Researcher: How does a small helical binder grip a surface where oily strand residues lie beside acidic side chains and a glycine-tipped tail? That is the problem posed by the thiamine biosynthesis protein ThiS from Pseudomonadota.

The target sequence: MPRIAFTTHLEALGPVDPTPYAARTVDELLKAVAADYPRITAYVLDDQRRVRKHIAIFVDDVMQPRETALATLLDDDSEVYVMQALSGG

The starting minibinder, 90 residues long: PNYTEEEVEFFLKQALKKAKRRIKRLKKAGMSKGAIRKKVLKEMEIVFKFMFPDLNIKELVEILKEAIKDEDYDEDEVAEKMMEAVRKQQ

Computed backbone of the complex, before any changes:
């Protein structure tokens, strides 16, 4: 099963330690995580289920383009990491 | 700024660890050193621009370009060099 972790700045929204979920795409993975962490969907995705501008999704250490990230295919060794862009004043 | 030095340094270390793992995977896949460096620099420039929208990331990319000449670079040393560049913008 692919594993997902969120940066510690997002620990209230999702697991910070790599946690396995059954999924074949990033989209399916986020749906599975949302069953355990119901706030994740609104934080990561907008009302049209698109990845928000300030969210980065990495698969196997490669940042996925925001527009196609949800469709990224996953295998049993896939490592997904979610983080938020740092904003300044 | 809305972020601390600790937050920036944490992200830089994570990004540098990911880049080192990416280099190793591409090497195992048979990619040449030159192609790996070009690809990883392009990928990391995108990461830096996205993660640090308020910073000029040119010097960070230059530090990475020099660091990846040693495929087994020390993430902590490279992160400290990058933090020096970040502090100059504050």
């Amino acid at each position: 099963m692919p594993r997902i972790a969120f940066t510690t700045h997002l620990e209230a929204l999702g697991p910070v330690d790599p946690t396995p979920y059954a999924a074949r795409t990033v989209d399916e993975l986020l749906k599975a995580v949302a069953a355990d962490y119901p706030r994740i969907t609104a934080y990561v995705l907008d009302d049209q289920r698109r990845v928000r501008k300030h969210i980065a999704i990495f698969v196997d250490d490669v940042m996925q383009p925001r527009e196609t990230a949800l469709a990224t295919l996953l295998d049993d060794d896939s490592e997904v990491y979610v983080m938020q862009a740092l904003s300044g004043g | 700024p809305n972020y601390t030095e600790e937050e920036v340094e944490f992200f830089l270390k994570q990004a540098l660890k990911k880049a080192k793992r990416r280099i190793k995977r591409l090497k195992k896949a048979g990619m040449s050193k030159g192609a790996i460096r070009k690809k990883v620099l392009k990928e990391m420039e995108i990461v830096f621009k996205f993660m640090f929208p308020d910073l000029n990331i040119k010097e960070l990319v230059e530090i990475l370009k020099e660091a990846i000449k040693d495929e087994d670079y020390d993430e902590d040393e490279v992160a400290e060099k990058m933090m020096e560049a970040v502090r100059k913008q504050q």

Modeller: It has to cover nonpolar surface without stranding polar groups away from water. The structures and binding effects discussed here may be plausible, but all are computed, not measured.

Researcher: The binder's Lys18, in its first helix, lies against the target's Phe58 and Tyr81 and forms a salt bridge with Asp61. Is Lys18→Asn an upgrade for binding?

Modeller: No, it's a predicted downgrade, so the start remains the incumbent, our best design so far. No reliable pose emerges, but a short, neutral asparagine presumably lacks both the reach and the charge.

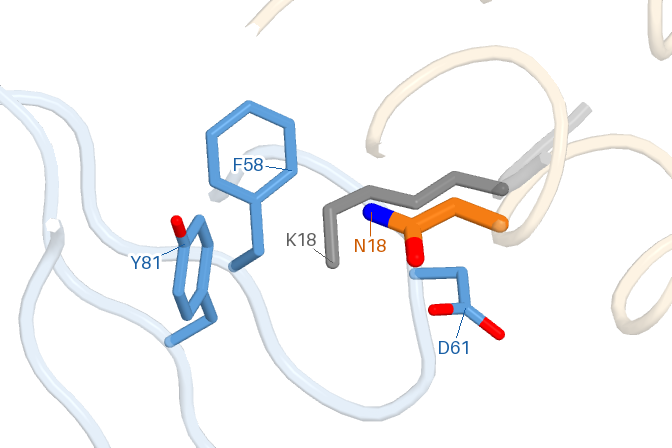
Lys18→Asn, with the old side chain gray, the new one orange, and the target's Phe58, Asp61 and Tyr81 blue. In every panel, a dashed line is a polar contact in that particular model; the text counts only contacts that most of the models share.

Researcher: Phe50, in the binder's second helix, nestles among the target's Lys53, His54, Ile55, Ala56, Met63 and Ala85. Would Phe50→Asp make a stronger or weaker candidate?

Modeller: Far weaker, by prediction, and it is dropped. The mutant's placement is uncertain, though burying a carboxylate where a broad nonpolar ring fits is probably costly.

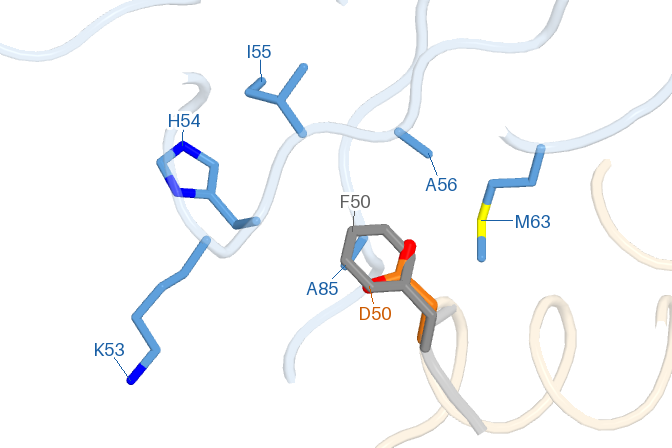
Phe50→Asp laid onto the earlier pose, with the target's Lys53, His54, Ile55, Ala56, Met63 and Ala85.

Researcher: Gln14, in the binder's first helix, has no consistent partner on the target. What would you expect Gln14→Val to do to binding?

Modeller: Strengthen it greatly, the prediction says, making this the incumbent. Valine meets the target's Tyr81, probably giving that ring a compact nonpolar neighbour. Elsewhere, the binder's Phe10 gains the target's His9, while its Phe50 and Met51 shed some contacts.

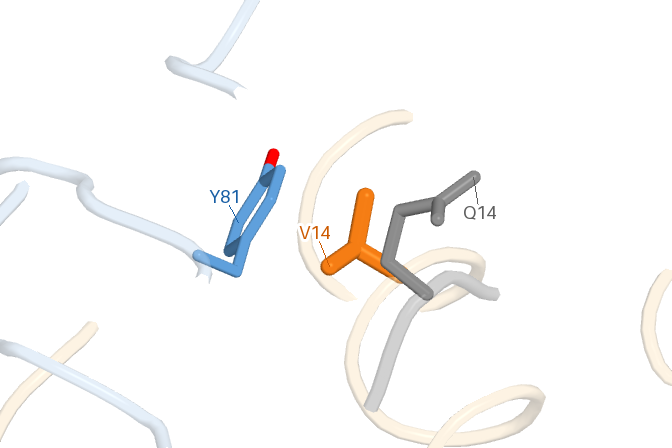
Gln14→Val beside the target's Tyr81.

Researcher: With Val14 in place, the binder's Phe50 still touches the target's His54, Ile55, Ala56, Met63 and Ala85. Is Phe50→Asp an upgrade in this setting?

Modeller: No, it's a large computed downgrade, again without a dependable pose. The gain on the first helix apparently cannot cover for losing the ring on the second.

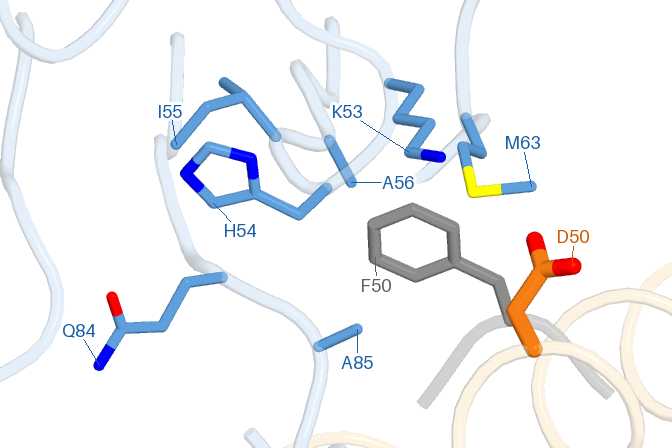
Phe50→Asp laid onto the earlier pose, with target residues including His54, Ala56, Met63 and Gln84.

Researcher: The binder's Lys18 likewise keeps the target's Phe58, Asp61 and Tyr81. Would Lys18→Asn now be a stronger or weaker candidate?

Modeller: Much weaker than the incumbent, as modelled, so lysine stays. The geometry is unresolved, but lost packing and charge pairing remain the likely cause.

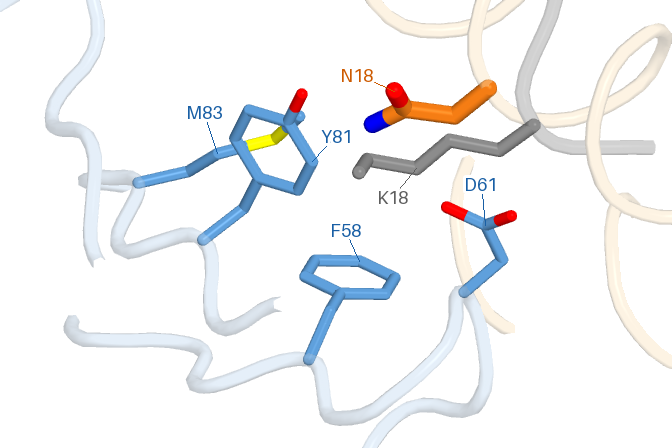
Lys18→Asn with the target's Phe58, Asp61, Tyr81 and Met83.

Researcher: The binder's Val14 rests on the target's Tyr81. What should Val14→Ala do to binding, if anything?

Modeller: I'd expect it to weaken binding, so valine is kept. Alanine only grazes the target's Thr7 and Met83, and a lone methyl seems too short for Tyr81. The binder also loses Lys18's salt bridge and Arg25's hydrogen bond to the target's Asp60 backbone.

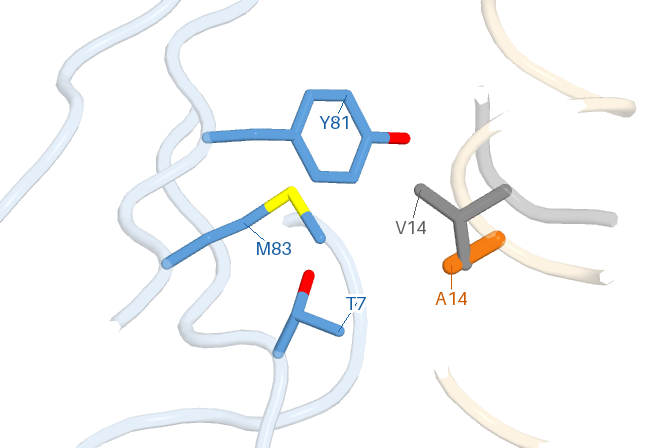
Val14→Ala with the target's Thr7, Tyr81 and Met83.

Researcher: Phe11, in the binder's first helix, contacts the target's Thr7, His9, Met83 and Leu86. Is Phe11→Asn an upgrade over the incumbent?

Modeller: Yes, a predicted upgrade, carried forward alongside Val14. Asparagine keeps only the target's Met83 and Leu86, while the binder's Phe50 picks up the target's Gln84. The contacts don't readily explain the gain; perhaps a smaller, polar residue suits this partly polar edge.

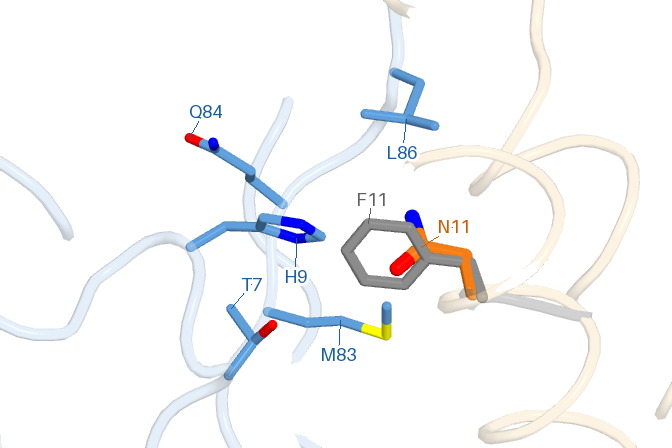
Phe11→Asn with the target's Thr7, His9, Met83, Gln84 and Leu86.

Researcher: Would Lys18→Phe be stronger or weaker, given that the lysine spans the target's Phe58 and Tyr81 and pairs with Asp61?

Modeller: Weaker, the prediction suggests, and it isn't kept. The ring touches the same residues but cannot form the salt bridge, and the binder's Arg25 loses its hydrogen bond to the target's backbone. Packing alone appears insufficient here.

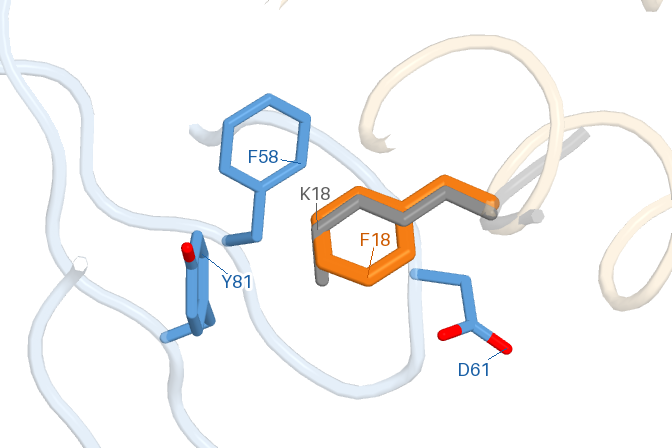
Lys18→Phe with the target's Phe58, Asp61 and Tyr81.

Researcher: Phe10, in the binder's first helix, leans on the target's His9. What do you expect from Phe10→Glu?

Modeller: Probably nothing: computed binding is about level, and the incumbent stands. Glutamate hydrogen-bonds to the target's Thr8 instead, which may be an even trade.

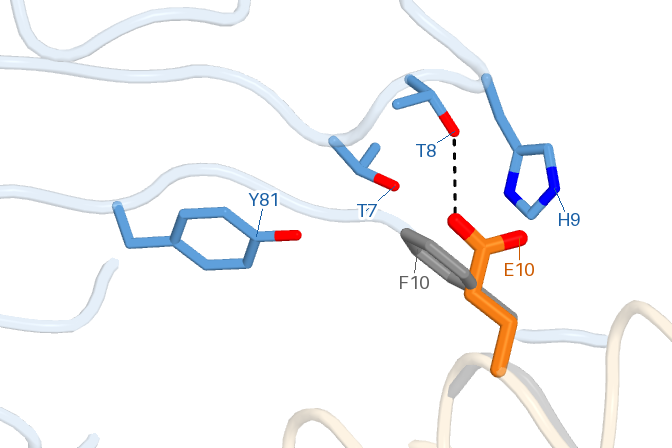
Phe10→Glu with the target's Thr7, Thr8, His9 and Tyr81.

Researcher: The binder's Asn11 sits against the target's Met83 and Leu86. Is Asn11→His an upgrade?

Modeller: No, it's modelled as a sideways move, so asparagine stays. Histidine holds those partners and adds a hydrogen bond to the target's Gln84 backbone, but the binder's Pro53 and Asp54 leave the target's Ser87. These changes may cancel, with either polar side chain suiting the position.

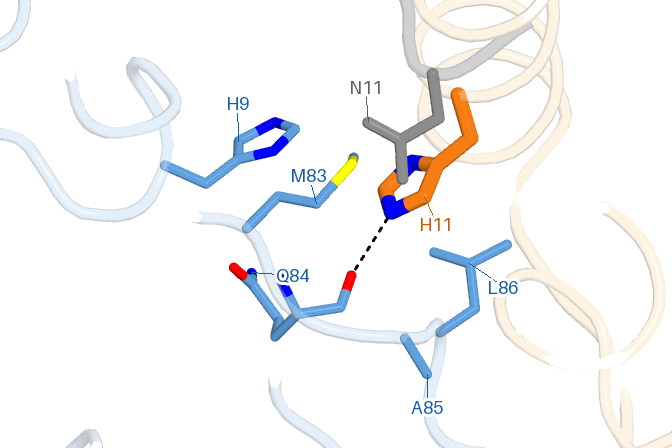
Asn11→His with the target's His9, Met83, Gln84, Ala85 and Leu86.

Researcher: Ala15, in the binder's first helix, makes no lasting contact with the target. Would Ala15→Leu be a stronger or weaker candidate?

Modeller: Stronger, by prediction, and it joins Asn11 and Val14 in the incumbent. Leucine reaches the target's Phe58 and Met83, and the binder's Val14 now meets that methionine too. Although some contacts with the target's Leu86 and Met63 lapse, filling space over the nonpolar strands probably outweighs them.

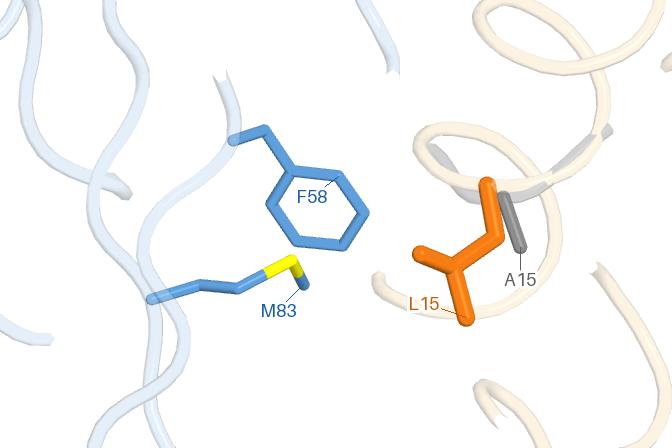
Ala15→Leu with the target's Phe58 and Met83.

Researcher: Met51, in the binder's second helix, lies along the target's Met83, Gln84 and Ala85, and its backbone hydrogen-bonds to that of Leu86. What would Met51→Trp do to binding?

Modeller: Weaken it sharply, according to the prediction, so methionine remains. Tryptophan touches the target's Ala56 and Met83 through Leu86, but the backbone bond disappears, as does the bond from the binder's Asp54 to the target's Gly88. The rigid, bulky ring may push the target's tail out of alignment.

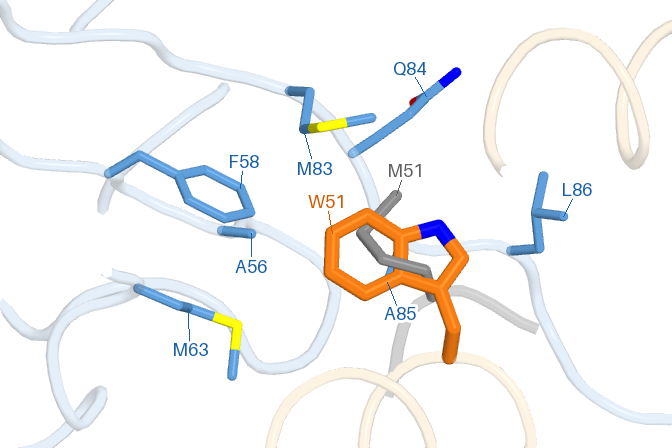
Met51→Trp with target residues including Ala56, Met83, Gln84, Ala85 and Leu86.

Researcher: Asn2, in the binder's opening loop, just brushes the target's Ser87, Gly88 and Gly89. Is Asn2→His an upgrade?

Modeller: No, a sideways move in predicted binding, and it isn't adopted. Histidine merely skims the target's Gly88, so neither residue seems to contribute much.

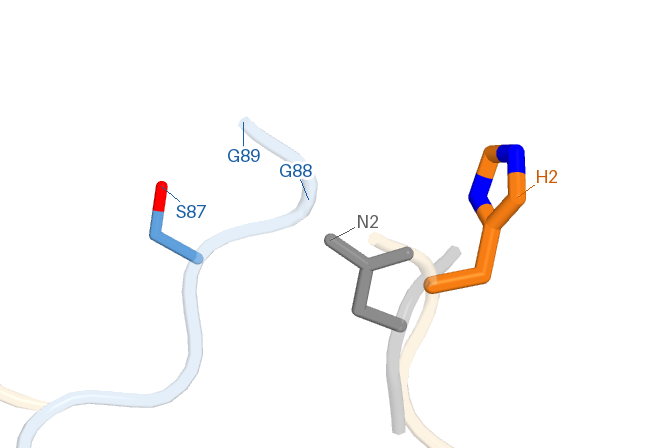
Asn2→His with the target's Ser87, Gly88 and Gly89.

Researcher: Arg22, further along the binder's first helix, touches the target's Val62. Would the Arg22→Val mutant be stronger or weaker?

Modeller: Neither; it is computed to be equivalent, leaving the incumbent in place. Valine contacts the target's Asp61 instead, plausibly exchanging one modest contact for another.

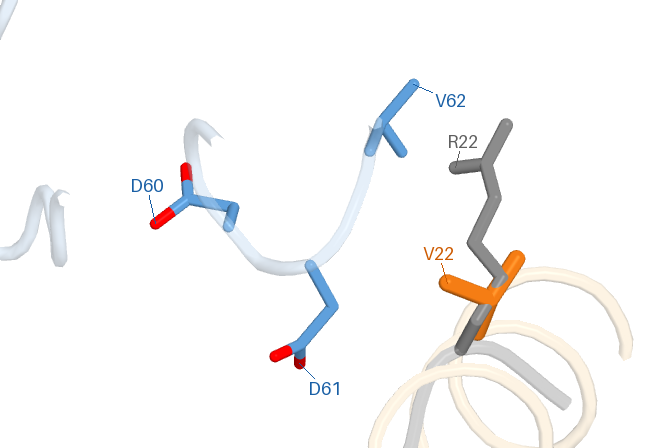
Arg22→Val with the target's Asp60, Asp61 and Val62.

Researcher: Next door, the binder's Arg21 forms a salt bridge with the target's Asp61. What would Arg21→Lys do, if anything?

Modeller: I'd expect little change in binding, and arginine is retained. Lysine still touches that aspartate but without the bridge. This pairing may be dispensable while the binder's Lys18 and Arg25 engage the same carboxylate.

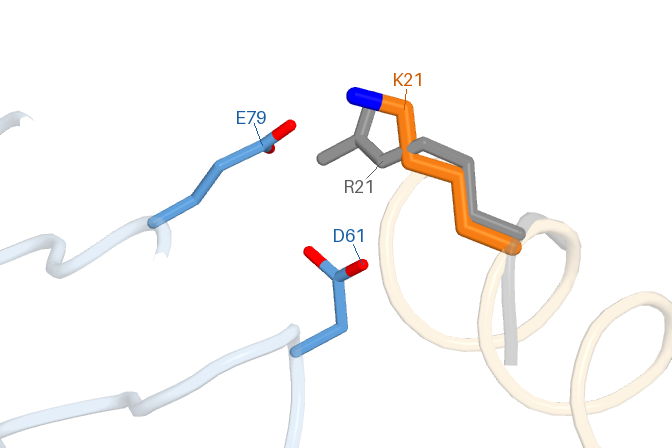
Arg21→Lys with the target's Asp61 and Glu79.

Researcher: The binder's Lys18 still bridges to the target's Asp61 and lies across Phe58 and Tyr81. Is Lys18→Leu an upgrade?

Modeller: No, it's a predicted downgrade and is set aside. Leucine keeps touching the target's Phe58 and Asp61 but gives up Tyr81 and the salt bridge, and the binder's Arg25 loses its hydrogen bond. Like asparagine and phenylalanine, it probably suffers from lacking lysine's combination of length and positive charge.

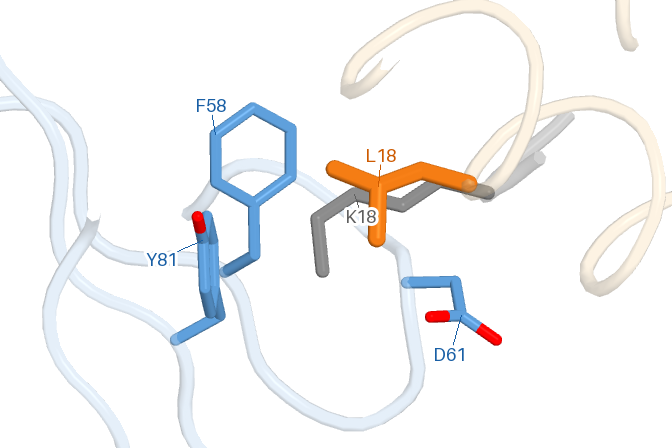
Lys18→Leu with the target's Phe58, Asp61 and Tyr81.

Researcher: Tyr73, in a binder loop, has no regular contact with the target. Would Tyr73→Phe be a stronger or weaker candidate?

Modeller: Neither, as modelled, so the incumbent holds. Phenylalanine also stays clear of the target, and the missing hydroxyl is presumably too remote to matter.

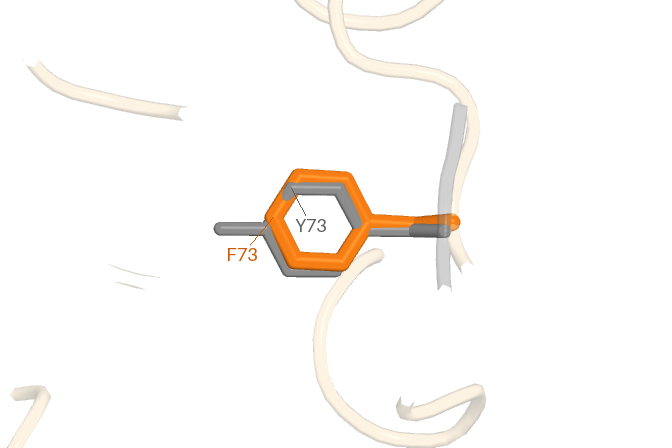
Tyr73→Phe, with no target residue near enough to draw.

Researcher: Asp54, in the loop after the binder's second helix, touches the target's Ser87 and hydrogen-bonds to the Gly88 backbone. What do you expect Asp54→Gln to do?

Modeller: Probably nothing, going by the prediction, and aspartate stays. Glutamine loses the hydrogen bond and only glances off the target's Ser87, suggesting that this bond to the tail's tip adds little by itself.

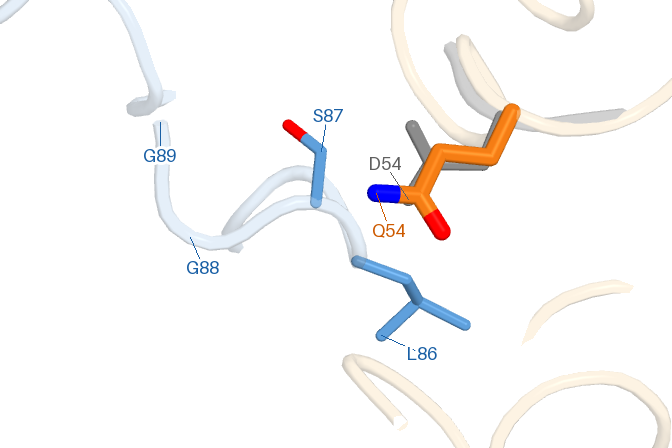
Asp54→Gln with the target's Leu86, Ser87, Gly88 and Gly89.

Researcher: Which design comes out best overall?

Modeller: The one carrying Phe11→Asn + Gln14→Val + Ala15→Leu. Its predicted binding is far better than the start's, and its interface is modelled with confidence.

Its sequence: PNYTEEEVEFNLKVLLKKAKRRIKRLKKAGMSKGAIRKKVLKEMEIVFKFMFPDLNIKELVEILKEAIKDEDYDEDEVAEKMMEAVRKQQ

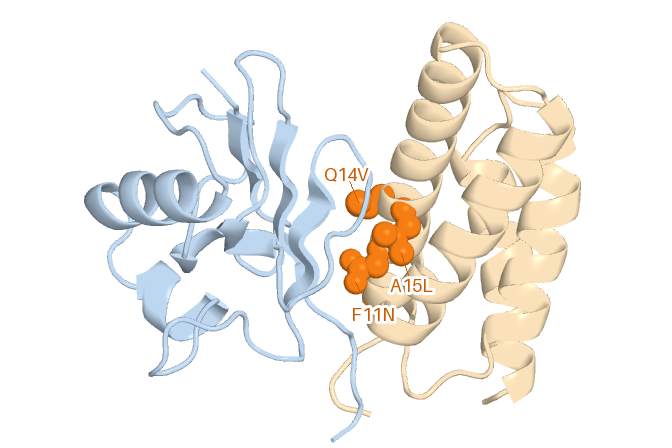
The final complex, with the target pale blue, the binder pale orange, and side chains that differ from the start as orange spheres.

Researcher: So what does this target want from a binder?

Modeller: The predictions favor nonpolar cover for the target's Phe58, Tyr81 and Met83, supplied by valine at binder position 14 and leucine at 15. Position 18 calls for a long, positive side chain such as lysine, which crosses those aromatic rings and pairs with the target's Asp61. At position 11, polar asparagine or histidine is preferred to phenylalanine.

On the binder's second helix, they favor the ring of Phe50 and the flexible Met51, whose backbone bonds to the target's Leu86. Binder positions 2, 10, 21, 22, 54 and 73 each tolerate the one substitution considered. They argue against alanine at 14 or 15, glutamine at 14, a neutral residue at 18, aspartate at 50, and the bulk of tryptophan at 51.